# Designing a minibinder against a Fournierella response regulator

The target was a response regulator from Fournierella sp., possibly a single domain of the full protein. Its binding site spanned loops and helices and mixed hydrophobic side chains with acidic ones.

Target sequence: MRGRSFGKVVLLGGGNTELELLQRAFNGCGRTACTVFHNARAALHYLETVRVDVMVVDCLSIDMEIFNFLEQARKTPGSGACRIVVTGPSGYAENVRLALLSNGADYYMIKPYKANALFVSIESLAPGHRLAWTTPKDAAILHLLRRLGAPEKEAGYWYLASSLQYWLREWAGPPQLKAIYLEVGRYYGISPKGVESGIHRMAQVLAKQTGGARPHSNKTLLTELARDVCLELDQESREDYATNS

Starting minibinder, 71 residues: GLREIYEKFQDILDNGILLSEEEFNALASEYFMTVLDYRNGPRTEEGEELARKALRAFKRVYRAVQEAEEQ

Predicted structure:
């Protein structure tokens, strides 16, 4: 079986042949319908009439200003299901990448890139991709949040849970919050700002449930909950030996 | 602002200045943030026209950098 289905993919950028070669590669894999646009207004019109699962936009060659394009794309009804990948240079300031991700983009891919790297990134962004909740650590995250009374019906619950899942992966050194917000936003099809805001609202809810203490910052909340997950795993291993509680 | 970044691009084009990759990335970063600042404030017909001009000039500068790298 070739890779997972991408659904409908759009490639948008300037008039070079690179995008047509990528289109052929996508269509040849047998699991996607890939369309190329060299005109941003045509791509926006297409988005109005066709459900697009992933759109790849070259911010260096697009014929519409990138923040205007993102704004117009996100105003299109149903665009929340469309993952938008912006491609651009490696050496721009971090604030540009954050601005793109905070203003409608779901991922930033550095040029030059090889076709297989783009395929892997797009495959991970396809609609219906969800984090698996399969390990004892994953179960401990969800048990902790339920025990603390985090409201499961709010989207922020899942942003927080997924952020803890990401935090507790094996990483060299402490994770950067910006990386967590980007990765979690990718999975849920929202901006990193939306992830950040949702987690902050969970911090406010949890503070109220503990007698009105000042809400933790997102960093403090994630740090302490990640520690508590690990303690809960150890405690569950030892509760066969506990006498009372 | 938009006018200043547009004039920077135009100077580069008019004088045939070739930017290093580092110089281009810094200028591109300034351009992206300038446009975002414009969009977060009042939007006027004059501002939109200037944004279109800046985009066209930016793309011409980018193409010149690409062509120099291809040699």
């Amino acid at each position: 079986m070739r890779g997972r289905s991408f659904g409908k993919v759009v490639l948008l950028g300037g008039g070079n042949t690179e995008l047509e070669l990528l289109q052929r590669a996508f269509n040849g894999c047998g699991r996607t319908a890939c369309t190329v646009f060299h005109n941003a207004r045509a791509a926006l019109h297409y988005l109005e009439t066709v459900r697009v699962d992933v759109m790849v936009v070259d911010c260096l060659s697009i014929d519409m200003e990138i923040f205007n394009f993102l704004e117009q794309a996100r105003k299109t009804p149903g665009s929340g299901a469309c993952r938008i990948v912006v491609t651009g240079p490696s050496g721009y300031a971090e604030n540009v990448r954050l601005a793109l991700l905070s203003n409608g983009a779901d991922y930033y891919m550095i040029k030059p890139y090889k076709a297989n790297a783009l395929f892997v990134s797009i495959e991970s962004l396809a609609p219906g991709h969800r984090l698996a909740w399969t390990t004892p650590k994953d179960a401990a995250i969800l048990h902790l949040l339920r025990r603390l009374g985090a409201p499961e019906k709010e989207a922020g619950y899942w942003y927080l849970a997924s952020s803890l899942q990401y935090w507790l992966r094996e990483w060299a050194g402490p994770p950067q919050l910006k990386a967590i917000y980007l990765e979690v936003g990718r999975y849920y099809g929202i901006s990193p700002k939306g992830v950040e805001s949702g987690i902050h609202r969970m911090a406010q809810v949890l503070a109220k449930q503990t007698g009105g203490a000042r809400p933790h910052s997102n960093k403090t909340l994630l740090t302490e909950l990640a520690r508590d997950v690990c303690l809960e795993l150890d405690q569950e291993s030892r509760e066969d030996y506990a006498t009372n509680s | 602002g938009l006018r200043e970044i547009y004039e920077k691009f135009q100077d580069i084009l008019d004088n045939g200045i070739l930017l290093s990759e580092e110089e281009f990335n810094a200028l591109a970063s300034e351009y992206f943030m300038t446009v975002l600042d414009y969009r977060n404030g009042p939007r006027t017909e004059e501002g939109e026209e200037l944004a279109r001009k800046a985009l066209r000039a930016f793309k011409r500068v980018y193409r010149a950098v690409q062509e120099a790298e291809e040699q």

All structures were computed, and each statement about binding is a prediction drawn from a modeled interface, with nothing measured.

Binder helix 2 lay across target L60, I66, F67 and V96 and reached E71, while helix 3 met the target loop from L60 to E65. Each trial made an edit to the working design, meaning the best design up to that point, and was compared with it.

## Helix 2 along the target face

Trial 1 made Y31R, replacing a binder tyrosine that only grazed target E65. The edit was predicted to impair binding severely. The variant could not be placed reliably on the target, so its contacts were unknown.

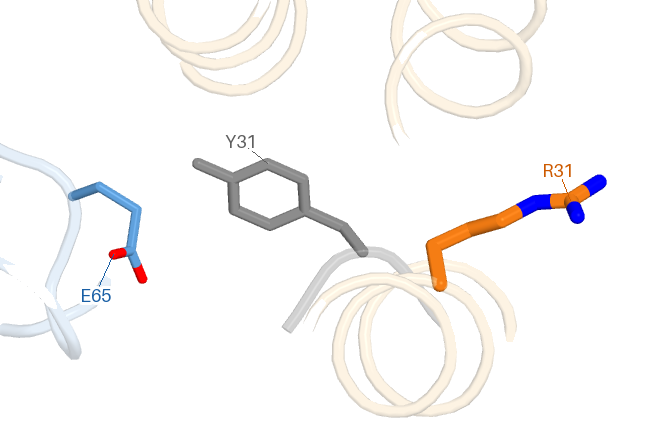
Y31R near target E65, with the variant laid onto the earlier pose, the old side chain in gray, the new one in orange and the target in blue. Only one of the repeated predictions is pictured each time, with dashes for its possible hydrogen bonds; the description keeps to bonds found in a majority of the models.

Trial 2 exchanged the same tyrosine beside target E65 for a small, neutral residue with Y31N. This variant scored far below the working design, and the asparagine made no consistent target contact. The tyrosine's slight contact explained neither result. Its ring may instead have supported the binder's own helix packing, which neither polar replacement could do.

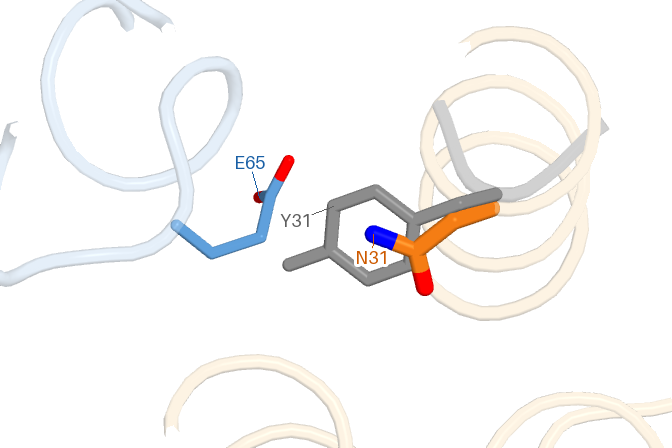
Y31N beside target E65.

In trial 3, R39K altered a binder arginine that lay against target F67 and N68, hydrogen-bonded to N68 and formed a salt bridge with E71. Predicted binding was about the same, and the edit was not kept. Lysine retained the F67 contact and the E71 salt bridge, suggesting that the hydrogen bond was dispensable. Elsewhere, binder R43 lost its own bridge to E71.

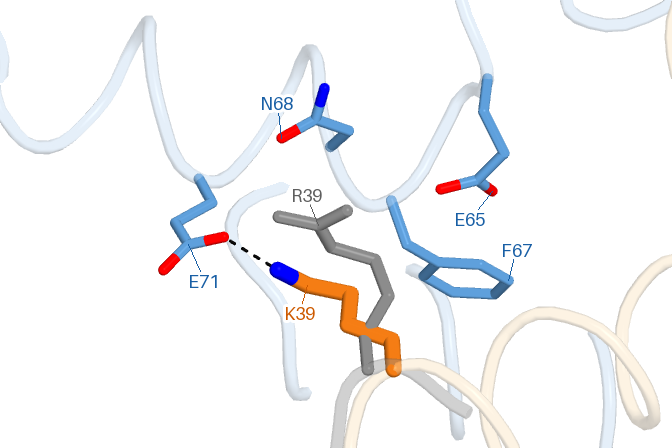
R39K with target E65, F67, N68 and E71.

Trial 4, L36T, replaced a binder leucine resting on target F67. By the model, the variant was far less likely to bind. No dependable pose emerged. Threonine is shorter, more polar and less suited to a helix, so it may have both uncovered the phenyl ring and unsettled helix 2.

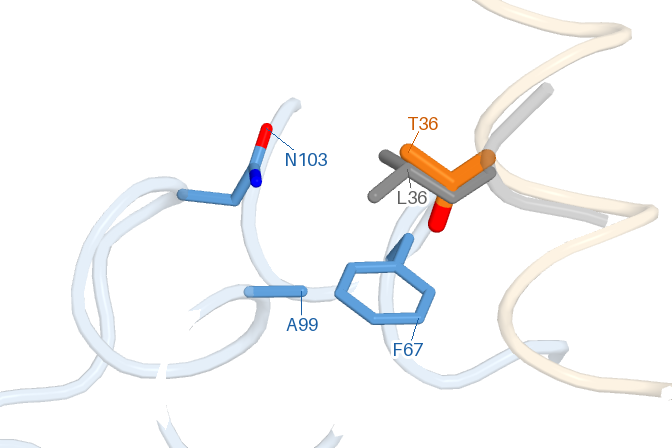
L36T with target F67, A99 and N103.

Trial 5 introduced M33S where the binder's methionine lay across target N95, V96 and A99. The result was a poorer predicted binder. Serine only brushed N95 and V96, probably lacking the length and nonpolar surface to cover this patch. A new salt bridge from binder R39 to target E65 did not make up the difference.

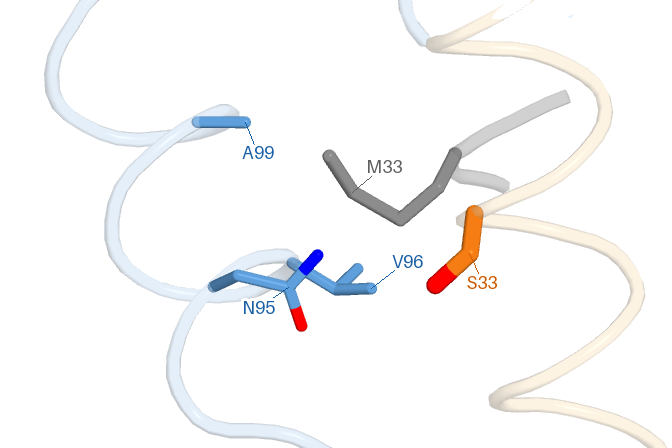
M33S facing target N95, V96 and A99.

## Helix 3 at target L60

Trial 6, Y62F, removed the hydroxyl from a binder tyrosine that sat against target L60. The variant scored about level with the working design and was set aside. Phenylalanine still met L60, so the ring seemed sufficient for this contact.

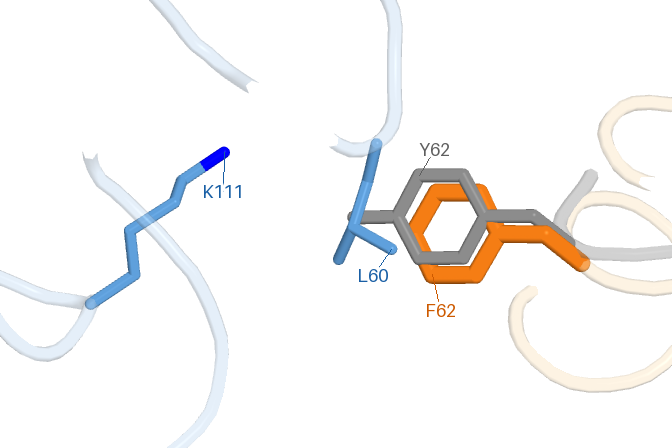
Y62F with target L60 and K111.

## Helix 2 at target F67, N68 and E71

Trial 7 returned to the binder arginine that engaged target F67, N68 and E71, making R39S. This was predicted to diminish binding sharply. Serine held no lasting contact with the target, presumably because it had neither the reach nor the charge shared by arginine and lysine.

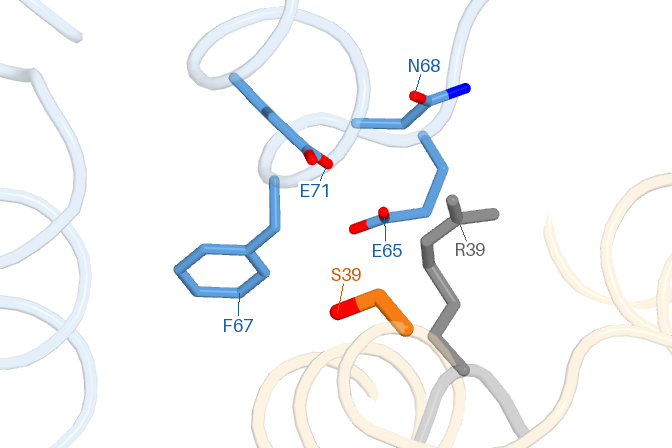
R39S with target E65, F67, N68 and E71.

Trial 8 tried R39A in place of that same salt-bridging arginine. The variant was a much poorer predicted binder, and alanine likewise made no stable target contact. Since alanine favors helices, serine's weak helix preference was unlikely to explain the previous result. Together, the substitutions pointed to a need for a long, positive side chain that could lie along target F67 and pair with E71.

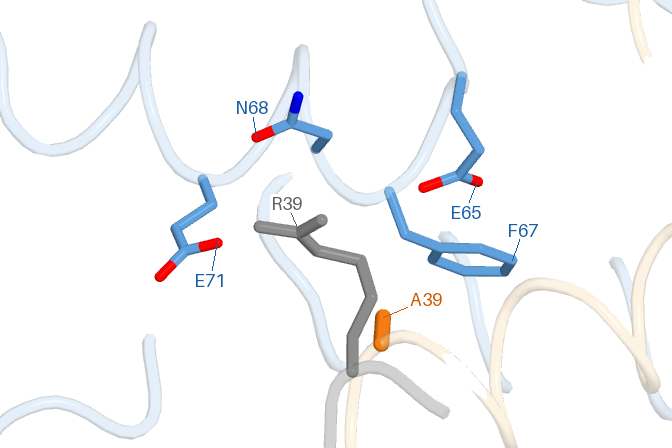
R39A with target E65, F67, N68 and E71.

## Helix 3 along the target loop

In trial 9, L55R replaced a binder leucine nestled against target M64 and E65. It scored below the working design, which was still the starting sequence. Arginine kept those neighbors, added target D63 and hydrogen-bonded to the backbone of I62 and D63, while binder F32 lost touch with target C59. The extra polar contacts may not have repaid the cost of partly burying a charge.

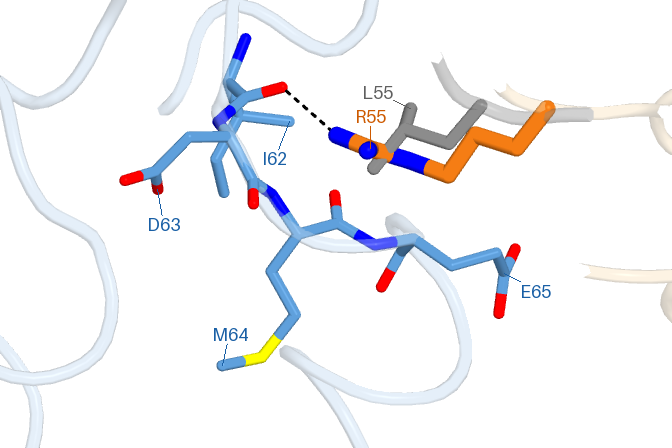
L55R with target I62, D63, M64 and E65.

Trial 10 made K59R at a binder lysine that leaned on target I62. The edit was predicted to improve binding and entered the working design. Arginine lay against target D63 instead. Its broad, positive end group plausibly suited that acidic neighbor, although no salt bridge was seen.

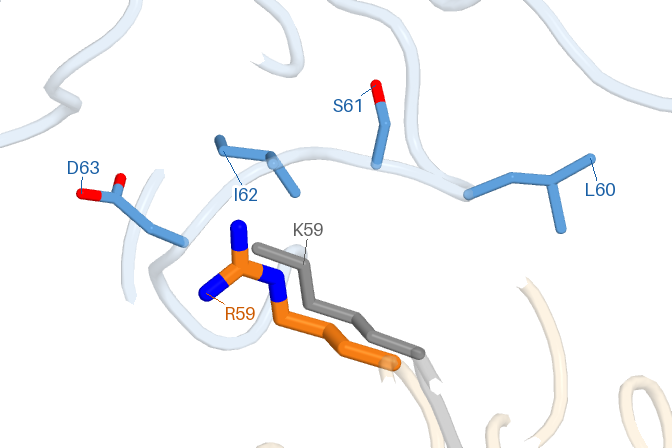
K59R with target L60, S61, I62 and D63.

## Helix 2 and the following loop

Trial 11, S29A, replaced a binder serine that hydrogen-bonded to the backbone of target A93. Predicted binding was essentially unchanged, so serine stayed. Alanine touched target Y92, and this small nonpolar contact may have offset the lost bond.

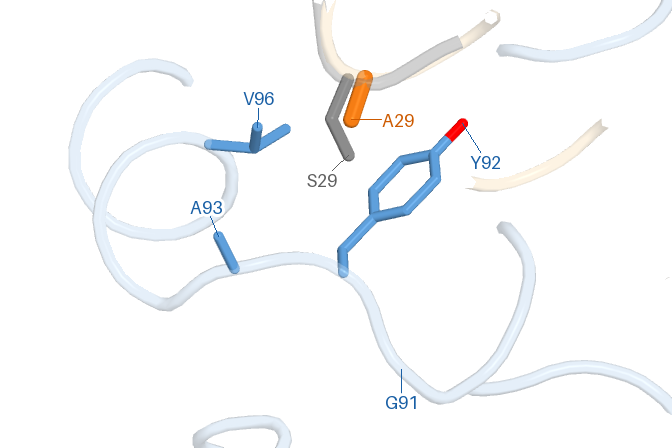
S29A with target G91, Y92, A93 and V96.

Trial 12 placed R43H in the binder loop, where arginine formed a salt bridge with target E71. The model rated this variant less likely to bind. Histidine, shorter and mostly uncharged, found no regular partner on the target. The missing bridge was a plausible cause, though it had also vanished in trial 3 without evident cost.

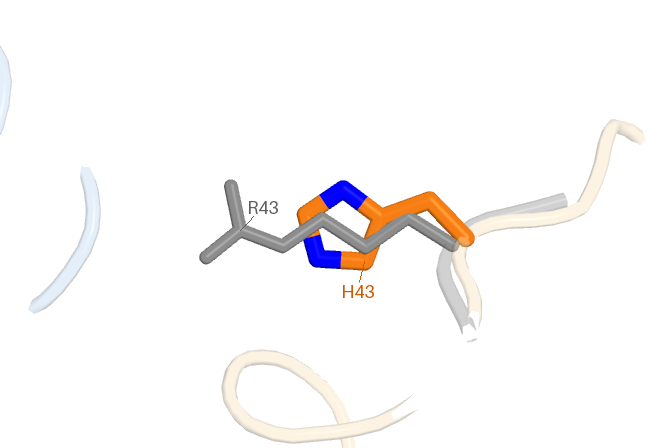
R43H with the old binder laid onto the new pose and no target residue near enough to draw.

In trial 13, V35A trimmed a binder valine that contacted target E65. This was predicted to boost binding, and it was carried forward alongside K59R. Alanine still touched E65, and binder R39 lost its hydrogen bond to target N68, so the contacts did not explain the gain. Alanine's stronger helix preference or smaller bulk may have helped.

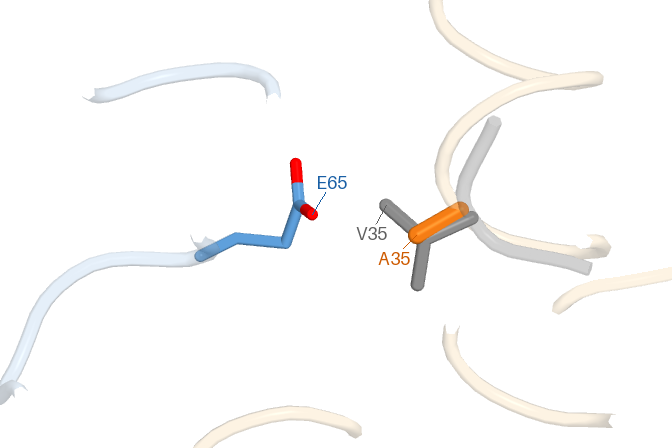
V35A beside target E65.

## Helix 3 near target L60 and D63

Trial 14 made R59P, replacing the binder arginine that lay against target D63. The variant scored far below the working design. Proline only skimmed target L60, and contacts from binder R43 to target E71 and binder L55 to target E65 disappeared. Proline cannot donate a backbone hydrogen bond and probably distorted helix 3.

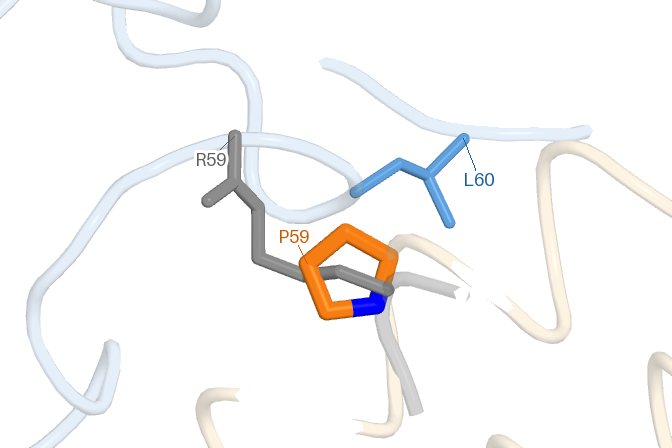
R59P near target L60, with the old binder laid onto the new pose.

Trial 15, F58K, changed a binder phenylalanine that rested on target L60 in the working design. The edit was predicted to impair binding and was not kept. Lysine hydrogen-bonded to the backbone of target C59, apparently a poor exchange for an aromatic ring covering a leucine.

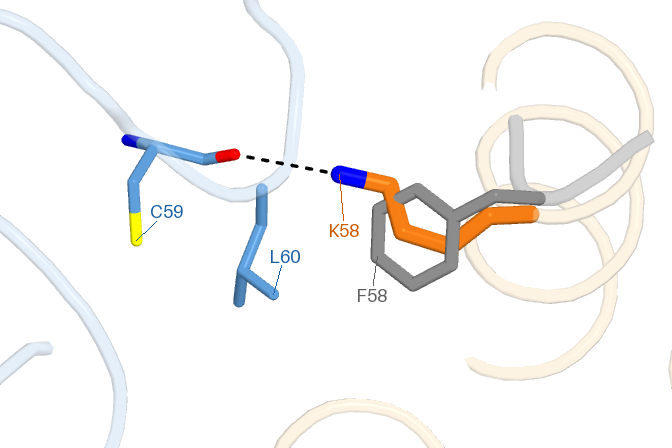
F58K with target C59 and L60.

## The interface as a whole

The best design was V35A+K59R, a far better predicted binder than the start, with a confidently modeled interface.

Final sequence: GLREIYEKFQDILDNGILLSEEEFNALASEYFMTALDYRNGPRTEEGEELARKALRAFRRVYRAVQEAEEQ

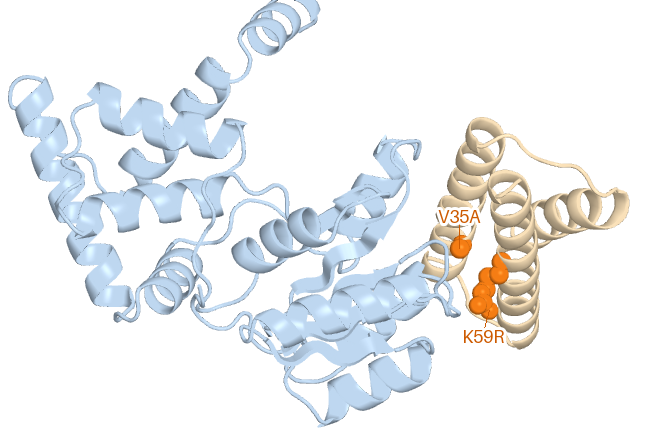
The final complex, with the target in pale blue, the binder in pale orange and the side chains changed by V35A+K59R as orange spheres.

The predictions favored a hydrophobic center with positive side chains near the target's acidic residues. Binder M33 covered target N95, V96 and A99, binder L36 met F67, and binder L55 and F58 lay along the target loop. Each fared better than its polar or charged replacement. Binder F24 and F32 also supplied hydrophobic contacts but were never varied.

Binder position 39 favored arginine or lysine reaching target E71, and arginine was the best residue tried at 43 and 59. Alanine was preferred to valine at 35, while 29 accepted serine or alanine and 62 accepted tyrosine or phenylalanine. The predictions argued against shortening 39, putting proline at 59, trading hydrophobic cover for hydrogen bonds, and treating Y31 as free to change merely because it made so little contact with the target.